Researcher: The target is stage V sporulation protein S from Nonomuraea, and the binder is a 66-residue miniprotein.
Target sequence: MQGLFVIYQKNSRRSYSGFTYLKMNLEQEFHMSEVANETVLRVSASSNASATAAAVAHAVYEGKKVSLRAIGAGAVNQAVKALAIAQSFVGSRGYSLTCRPGFATVPMPEQDVTAIVLHVIVDN
Starting binder sequence: MSEEWKAKFEGMSARELLETALDGLLIVEQAENGDKDFAGNMSDEEFERTYDFAQAFLDEYARRNQ

The predicted pose of the binder on its target:
């Protein structure tokens, strides 16, 4: 297990090709550490909104609490789009989605950054 | 392995360490992919420091779970 946490070191930004595998492994480890019935989805400005929406829908069908965590305006835009798409996925099964927006503070080397957390609320 | 970051580890759970590392990597990913609200103003030095910060949190997580 510990071998999965070795971050790929590189000498320049352009050499981060292994970054996706590292991120996926870390997200899997975080998911395994989650409290039962919770899912946290991290969204970036480059996230596919439809894929994110599918993940939201799956969590809803499993009866899990879902939140979307986004840092930056582009990421927030993709997260809101994902929720809109997720509504069209889950509506056919009688689910209705809303969200409660909140803040989280992200520690960073120079100064802390604010994340937006969208807590999904499921009405059935 | 920065000594200035050790104070930030204090009082953090293993889950919080992993969460912080993931958040740092999310920032780095967006800078790499051209998020105009972040990447347009992040220098190569800021990028590397943020990446090293995320690594430091992962190293502490691993240390606690050995």
């Amino acid at each position: 297990m510990q071998g999965l946490f070795v971050i790929y070191q590189k000498n320049s930004r352009r050499s981060y090709s292994g970054f996706t595998y590292l991120k996926m492994n870390l997200e899997q480890e975080f998911h395994m550490s989650e409290v039962a019935n919770e899912t946290v989805l991290r969204v970036s400005a480059s996230s596919n909104a439809s894929a994110t929406a599918a993940a939201v829908a799956h969590a809803v069908y499993e009866g899990k609490k879902v939140s979307l965590r986004a840092i930056g305006a582009g990421a927030v835009n993709q997260a809101v789009k994902a929720l809109a798409i997720a509504q069209s996925f889950v509506g056919s099964r009688g689910y209705s989605l809303t969200c409660r927006p909140g803040f989280a503070t992200v520690p960073m080397p120079e100064q802390d950054v604010t994340a937006i957390v969208l807590h999904v609320i499921v009405d059935n | 392995m920065s000594e200035e970051w050790k104070a930030k580890f204090e009082g953090m759970s293993a889950r919080e360490l992993l969460e912080t590392a993931l958040d740092g990597l999310l920032i780095v990913e967006q800078a790499e992919n051209g998020d105009k609200d972040f990447a347009g103003n992040m220098s190569d030095e800021e990028f590397e420091r943020t990446y090293d910060f995320a690594q430091a949190f992962l190293d502490e997580y691993a240390r606690r779970n050995q």
Every structure and binding outcome here is a computer estimate drawn from predicted interfaces; none has been measured. The first step makes two mutations on helix 2 of the binder, Arg15Lys + Leu22Ser. What do the old residues do?

Modeller: Arg15 lies against the target's Phe30 and hydrogen-bonds to its Ser33. Leu22 nestles among the target's Leu26, Glu27, Phe30 and Arg42. The pair is predicted to be damaging, so the starting design stays the best design so far. The model finds no reliable placement for either new side chain. A likely factor is that Ser, small and polar, gives up Leu's greasy contact, but the two mutations aren't separated.

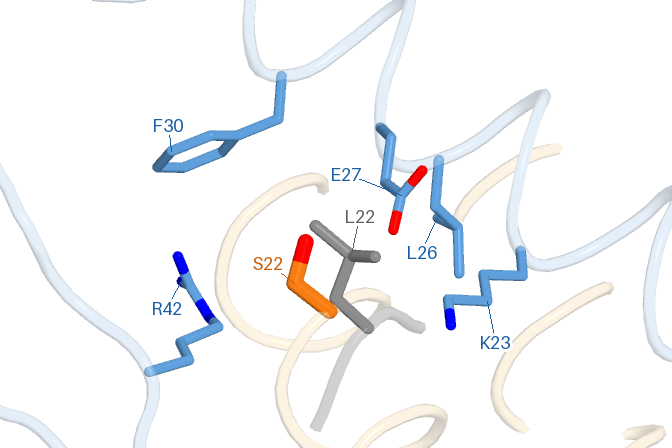
Close-up of Leu22Ser with the target's Lys23, Leu26, Glu27, Phe30 and Arg42; the old side chain is gray, the new one orange and the target's residues blue. The close-ups each come from a single predicted structure, whose polar contacts are dashed; the text counts only contacts that most of the models share.

Researcher: Next, Asp23Ala + Glu32Asp, also on helix 2. What is at stake?

Modeller: Asp23 forms salt bridges with the target's Arg42 and Arg69 and touches Val106. Glu32 only grazes the target's Arg13, Arg14 and Tyr16. This step is computed to be strongly unfavorable, and both mutations are dropped. Neither new residue gets a trustworthy position. Ala has no charge to pair with the two arginines, which probably matters, though the change at Glu32 can't be ruled out.

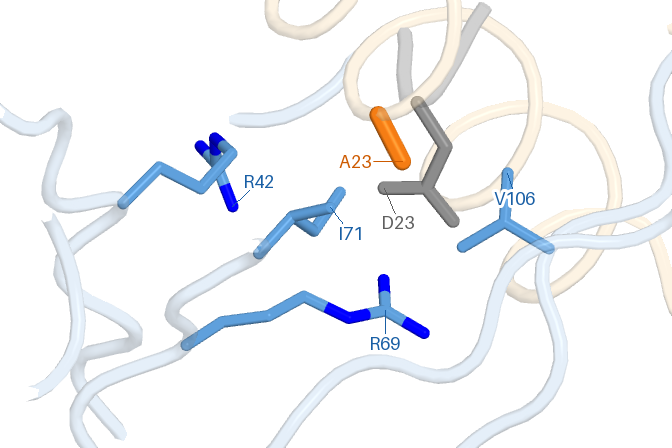
Close-up of Asp23Ala with the target's Arg42, Arg69, Ile71 and Val106.

Researcher: What about Glu19Ser + Val28Ile? Glu19 looks like another acid facing arginines.

Modeller: It is: Glu19 makes salt bridges with the target's Arg42 and Arg69 and rests on Phe30. Val28, further along helix 2, touches the target's Phe19. Together the mutations are predicted to be advantageous, and both are carried forward. Ser19 now hydrogen-bonds to Arg42 through both its backbone and its side chain, while Ile28 stays on Phe19. Elsewhere, the binder's Glu32 gains a salt bridge with the target's Arg13. Ser may suffice here because it keeps a polar link to Arg42, but the contacts don't fully explain the gain.

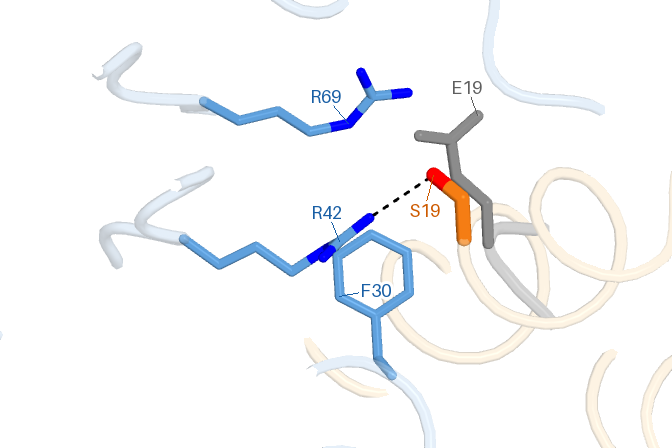
Close-up of Glu19Ser with the target's Phe30, Arg42 and Arg69.

Researcher: Now a triple: Leu17Lys + Leu22Glu on helix 2, and Asp35Glu in the loop after it.

Modeller: Leu17 has no steady contact with the target. Leu22 still sits among Leu26, Glu27, Phe30 and Arg42, and Asp35 touches the target's Ala45. The combination scores far below the best design so far and is discarded. None of the three new side chains is placed with confidence. A charged Glu is a poor match for Leu26 and Phe30, which may contribute, but the step can't say which mutation does the harm.

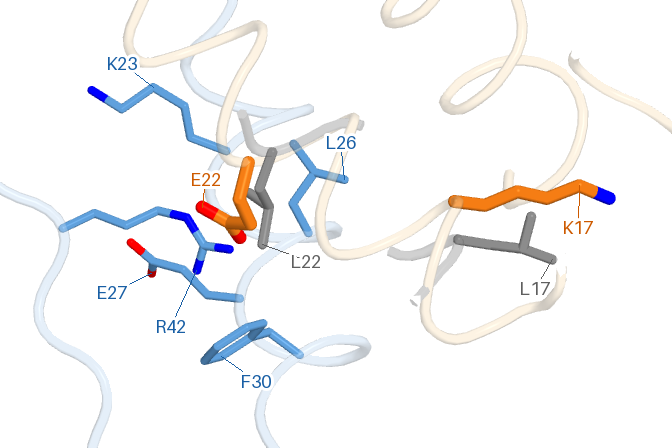
Close-up of Leu22Glu and Leu17Lys with the target's Lys23, Leu26, Glu27, Phe30 and Arg42.

Researcher: A single mutation, then: Phe53Lys on helix 3.

Modeller: Phe53 covers the target's Pro107, Met108 and Pro109. Replacing it is expected to hurt, so Phe53 stays. Lys53 touches only Pro107, with a hydrogen bond from its side chain to that residue's backbone. Contacts elsewhere go too, including a salt bridge between the binder's Lys8 and the target's Asp112. The likely reason is that a charged, flexible chain replaces a broad aromatic one on an apolar patch.

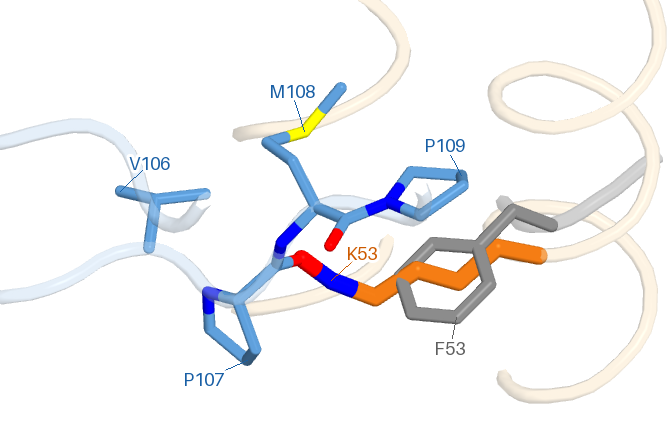
Close-up of Phe53Lys with the target's Val106, Pro107, Met108 and Pro109.

Researcher: Trp5Tyr on helix 1 + Tyr51Val on helix 3. That is a lot of aromatic surface to change.

Modeller: Trp5 lies against the target's Pro109, and Tyr51 against its Tyr8, Tyr16, Phe19 and Leu22. Even so, the pair is computed to be favorable and becomes part of the best design so far. Tyr5 now just brushes Pro109, and Val51 touches Ile7. Nearby, the binder's Leu18 reaches the target's Leu26, Ser19 reaches Phe30 and Leu25 reaches Ile7. Perhaps the smaller Val lets its neighbors settle closer, but some contacts are lost as well, and neither mutation can claim the gain.

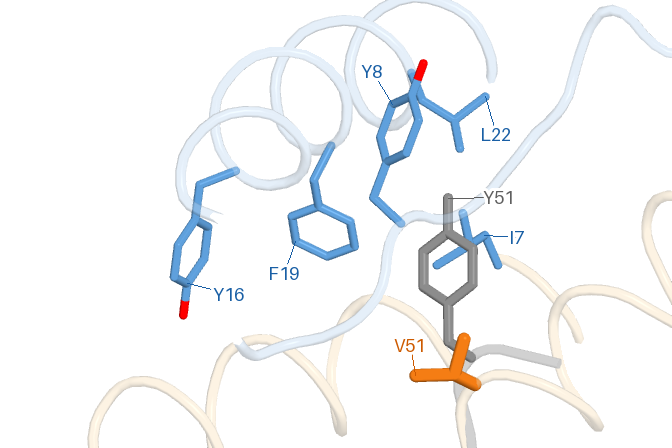
Close-up of Tyr51Val with the target's Ile7, Tyr8, Tyr16, Phe19 and Leu22.

Researcher: Ser19Gln + Thr50Met + Val51Tyr would restore the tyrosine and lengthen two other side chains.

Modeller: Ser19 touches Phe30 and hydrogen-bonds to Arg42, Thr50 on helix 3 meets the target's Met108, and Val51 meets Ile7. The trio is predicted to be tolerated, scoring about level, so it is not adopted. Gln19 lies on Phe30 and Arg69 but loses the hydrogen bonds to Arg42. Met50 adds Pro109 to its contacts, and Tyr51 returns to Tyr8 and Phe19. The binder's Asp23 loses its salt bridge with Arg42. Gains and losses seem roughly to cancel.

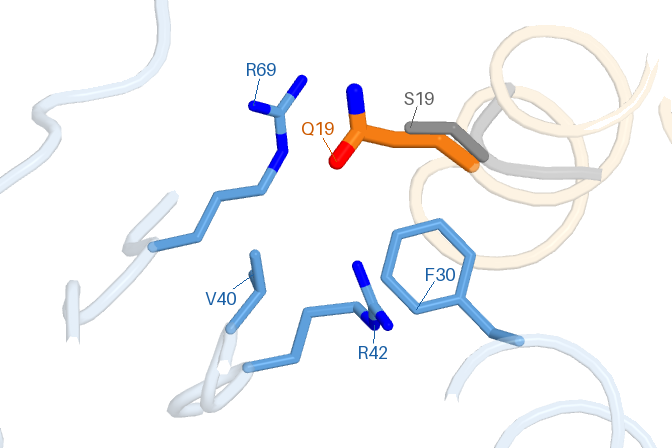
Close-up of Ser19Gln with the target's Phe30, Val40, Arg42 and Arg69.

Researcher: Gln30Met on helix 2 + Phe38Tyr in the loop + Asp52Glu on helix 3?

Modeller: Gln30 touches the target's Ser44, and its side chain hydrogen-bonds to the backbone of Ala45 and Ile71. Phe38 covers Ile71, Gly72 and Val113. Asp52 has no steady contact. This step is expected to help, and all three mutations are kept. Met30 lies on Ser44 and Ile71, Tyr38 holds on to Val113, and Glu52 still contacts nothing. An apolar Met suits Ile71, which may outweigh the lost hydrogen bonds, though the three are tested only together.

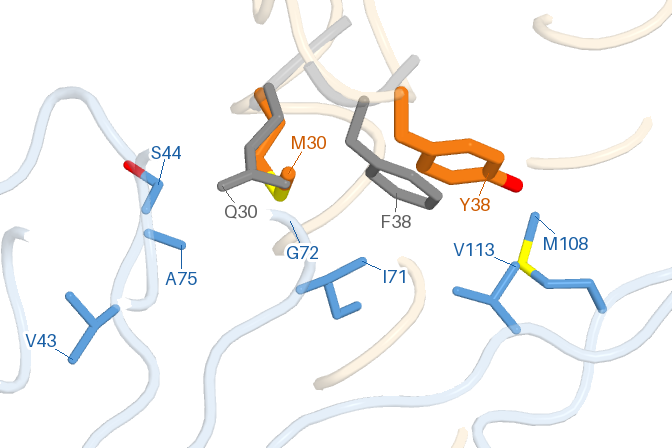
Close-up of Gln30Met and Phe38Tyr with the target's Val43, Ser44, Ile71, Gly72, Ala75, Met108 and Val113.

Researcher: Ala31Gly on helix 2 + Gln66Arg at the chain's end. Do these residues meet the target at all?

Modeller: Hardly. Ala31 skims the target's Arg14, and Gln66 has no steady contact. The pair nevertheless scores below the best design so far and is rejected. Neither Gly31 nor Arg66 makes a steady contact, so the interface doesn't explain the drop. Gly does tend to loosen helices, which is one possible reason.

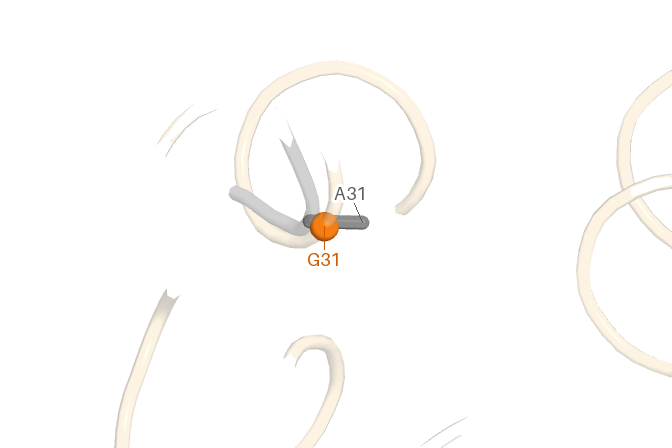
Close-up of Ala31Gly, where no target residue is close enough to be drawn.

Researcher: Asp35Glu again, this time alone.

Modeller: Asp35 now makes only slight contact with the target's Ala45. The mutation is predicted to be damaging, and Asp35 stays. Yet Glu35 gains contacts: it touches Ser44 and Ala45 and hydrogen-bonds to Ser44, Ser46 and the backbone of Ala45 and Ser46. The binder's Met30 does lose Ser44, but the contacts as a whole don't account for the result.

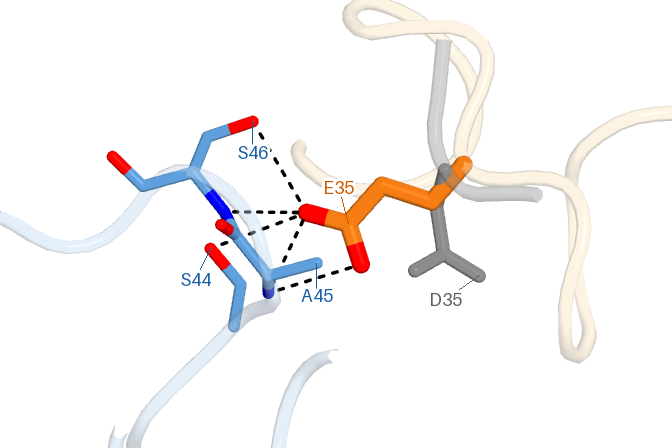
Close-up of Asp35Glu with the target's Ser44, Ala45 and Ser46.

Researcher: Met30Ala, on its own, trims one of the residues carried forward.

Modeller: Met30 lies against the target's Ser44 and Ile71. Cutting it back is computed to be highly unfavorable, so Met30 remains. Ala30 barely reaches Ile71. The binder's Leu26 picks up both Ser44 and Ile71, but Val-sized or larger contacts from position 30 itself are gone. Ala is probably just too short to fill the space.

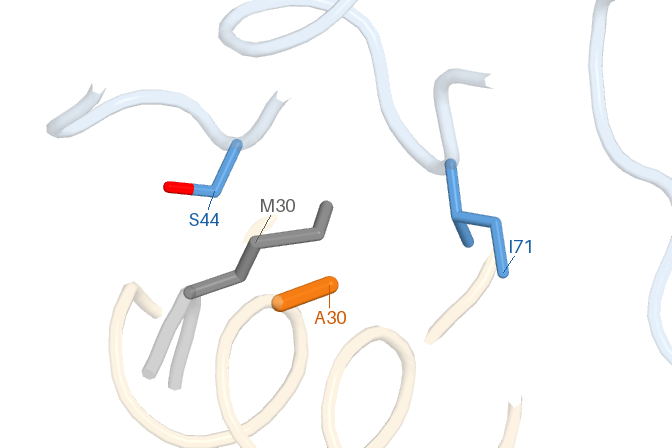
Close-up of Met30Ala with the target's Ser44 and Ile71.

Researcher: Three on helix 2: Arg15His + Leu22Tyr + Glu32Trp.

Modeller: Arg15 touches the target's Phe30 and Val35 and hydrogen-bonds to Ser33 and the backbone of Phe30. Leu22 keeps its four neighbors, and Glu32 makes faint contact with Arg14 and Phe19. The trio is predicted to be severely damaging and goes no further. His15 keeps Phe30 and Ser33, Tyr22 loses Phe30, and Trp32 spreads over Val6, Gln9 and Phe19. The extra bulk may disturb the fit, but no single mutation can be blamed.

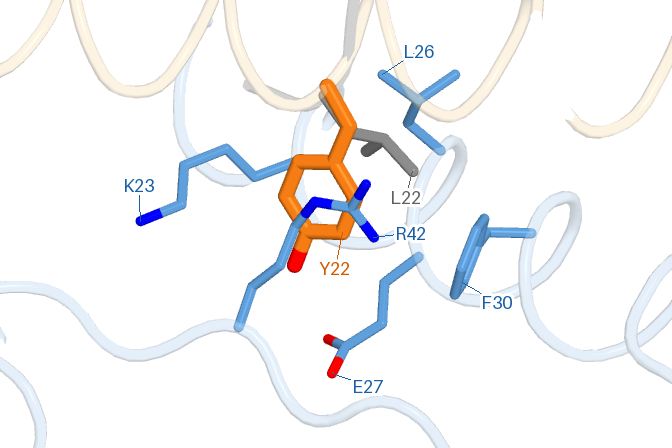
Close-up of Leu22Tyr with the target's Lys23, Leu26, Glu27, Phe30 and Arg42.

Researcher: Leu26Phe on helix 2 + Asp37Glu in the loop. Both keep the general character of the side chain.

Modeller: The binder's Leu26 touches the target's Arg42. Asp37 sits on Gly72 and Ala73, its side chain hydrogen-bonding to the backbone of Gly74. The pair scores far below the best design so far, and both originals are kept. Phe26 actually adds Val43 and Ser44, and Glu37 adds a hydrogen bond to Ala73's backbone. The contacts don't explain the loss; the larger side chains may simply fit poorly.

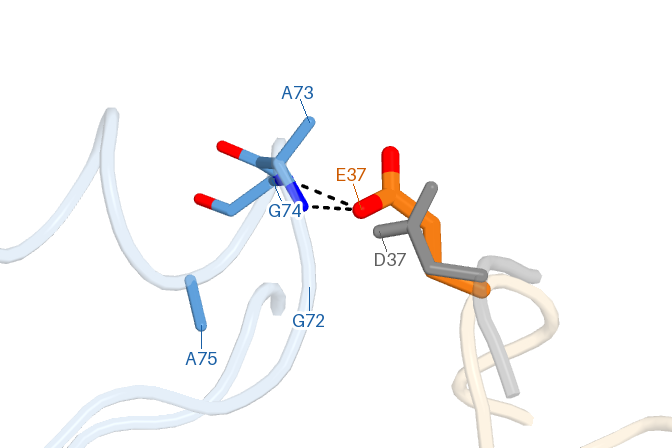
Close-up of Asp37Glu with the target's Gly72, Ala73, Gly74 and Ala75.

Researcher: Arg15Glu + Leu22Lys + Glu29Leu, all on helix 2?

Modeller: Arg15 and Leu22 have the contacts already described, while Glu29 touches the target's Phe19 and pairs with its Lys23. The step is expected to hurt and is not kept. The binder's pose shifts, Glu15 loses steady contact, and Leu29 keeps Phe19 but not the salt bridge. Lys22 ends up near Arg42, and that meeting of like charges is a plausible part of the problem.

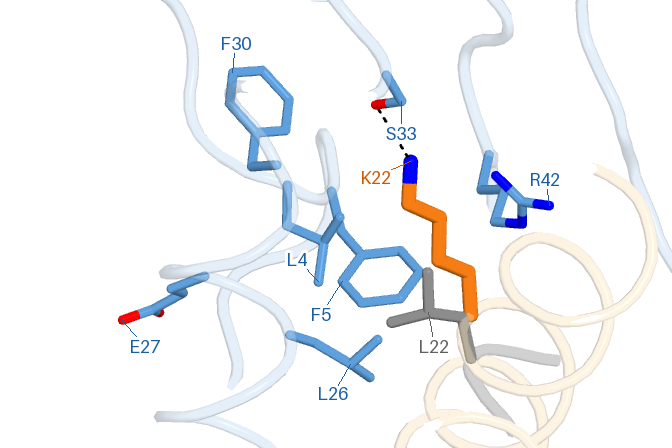
Close-up of Leu22Lys with the target's Leu4, Phe5, Leu26, Glu27, Phe30, Ser33 and Arg42.

Researcher: Thr20Val, a single change of similar size on helix 2.

Modeller: Thr20 touches the target's Pro107. The mutation is predicted to be advantageous, and Val20 joins the best design so far. Val20 touches the same proline, and the binder's Phe47 lets go of Arg13. The probable reason is polarity: an apolar side chain suits proline better than a hydroxyl does.

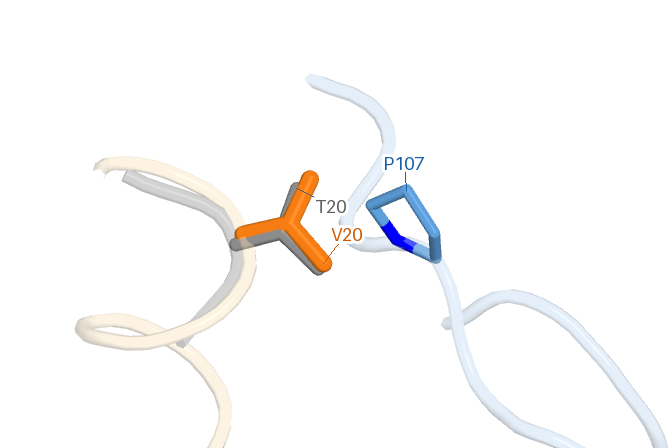
Close-up of Thr20Val with the target's Pro107.

Researcher: Asp37Ala, alone. What does the aspartate hold?

Modeller: It still touches Gly72 and Ala73 and hydrogen-bonds to Gly74's backbone. Removing it is computed to be very unfavorable, so Asp37 stays. Ala37 only skirts Gly72, and the binder's Met30 loses Ser44. Ala can't make the side-chain hydrogen bond, which likely accounts for much of the drop.

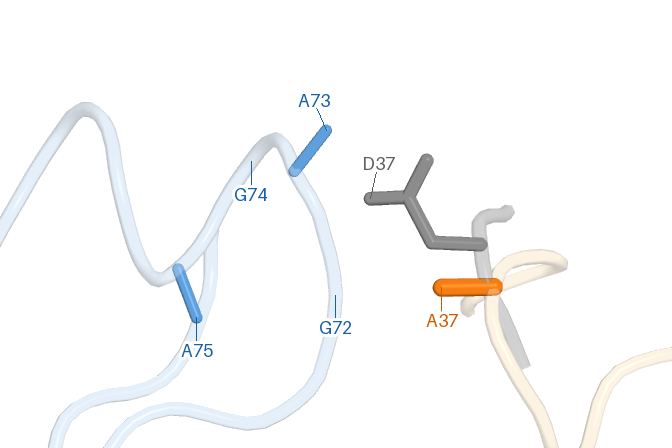
Close-up of Asp37Ala with the target's Gly72, Ala73, Gly74 and Ala75.

Researcher: Leu25Val on helix 2 + Phe47Leu + Ala62Ser on helix 3?

Modeller: Leu25 touches the target's Ile7, Phe19 and Lys23, Phe47 its Tyr8, and Ala62 its Phe5. Together the mutations are expected to help, and all three are retained. The pose shifts. Val25 meets Phe19, Leu22, Lys23 and Leu26, Leu47 has only marginal contact, and Ser62 hydrogen-bonds to Glu29. The trimmer side chains may allow a closer fit, but the credit can't be divided.

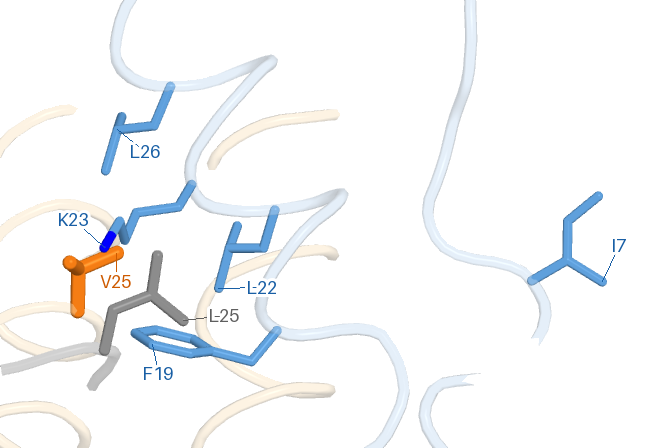
Close-up of Leu25Val with the target's Ile7, Phe19, Leu22, Lys23 and Leu26.

Researcher: So which design finishes as the overall best?

Modeller: This last one, predicted to be far better than the start. It carries Trp5Tyr, Glu19Ser, Thr20Val, Leu25Val, Val28Ile, Gln30Met, Phe38Tyr, Phe47Leu, Tyr51Val, Asp52Glu and Ala62Ser.
Final binder sequence: MSEEYKAKFEGMSARELLSVALDGVLIIEMAENGDKDYAGNMSDEELERTVEFAQAFLDEYSRRNQ

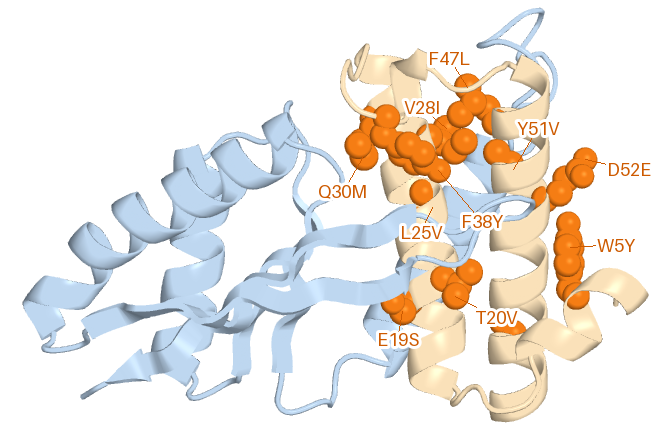
The whole final complex, with the target pale blue, the binder pale orange and the side chains that differ from the start shown as orange spheres.

Researcher: What does this target want from a binder?

Modeller: The clearest lessons come from single mutations. The predictions favor an apolar side chain at 20, against the target's Pro107, and an aromatic rather than a lysine at 53, over Pro107, Met108 and Pro109. They favor a long, apolar Met over Ala at 30, beside Ser44 and Ile71. At 37 they favor Asp, which reaches the backbone near Gly74; at 35 they favor Asp over Glu, for reasons the contacts leave open.

Other lessons are less certain, because mutations came together. Leu22 sits among Leu26, Phe30 and Arg42, and every step replacing it, with Ser, Glu, Tyr or Lys, scores worse. Arg15 shows the same pattern with Lys, His and Glu. Asp23 is probably worth keeping for its pairing with Arg42 and Arg69, while position 19 appears to accept a small polar Ser. At 25 and 51, Val is compatible with improvement, so more bulk isn't always better.

What to avoid, then, is charge in the greasy pocket around Leu22, shortening Met30, and losing the acid at 37. New contacts alone are no guarantee either: Asp35Glu gains several and is still predicted to be worse.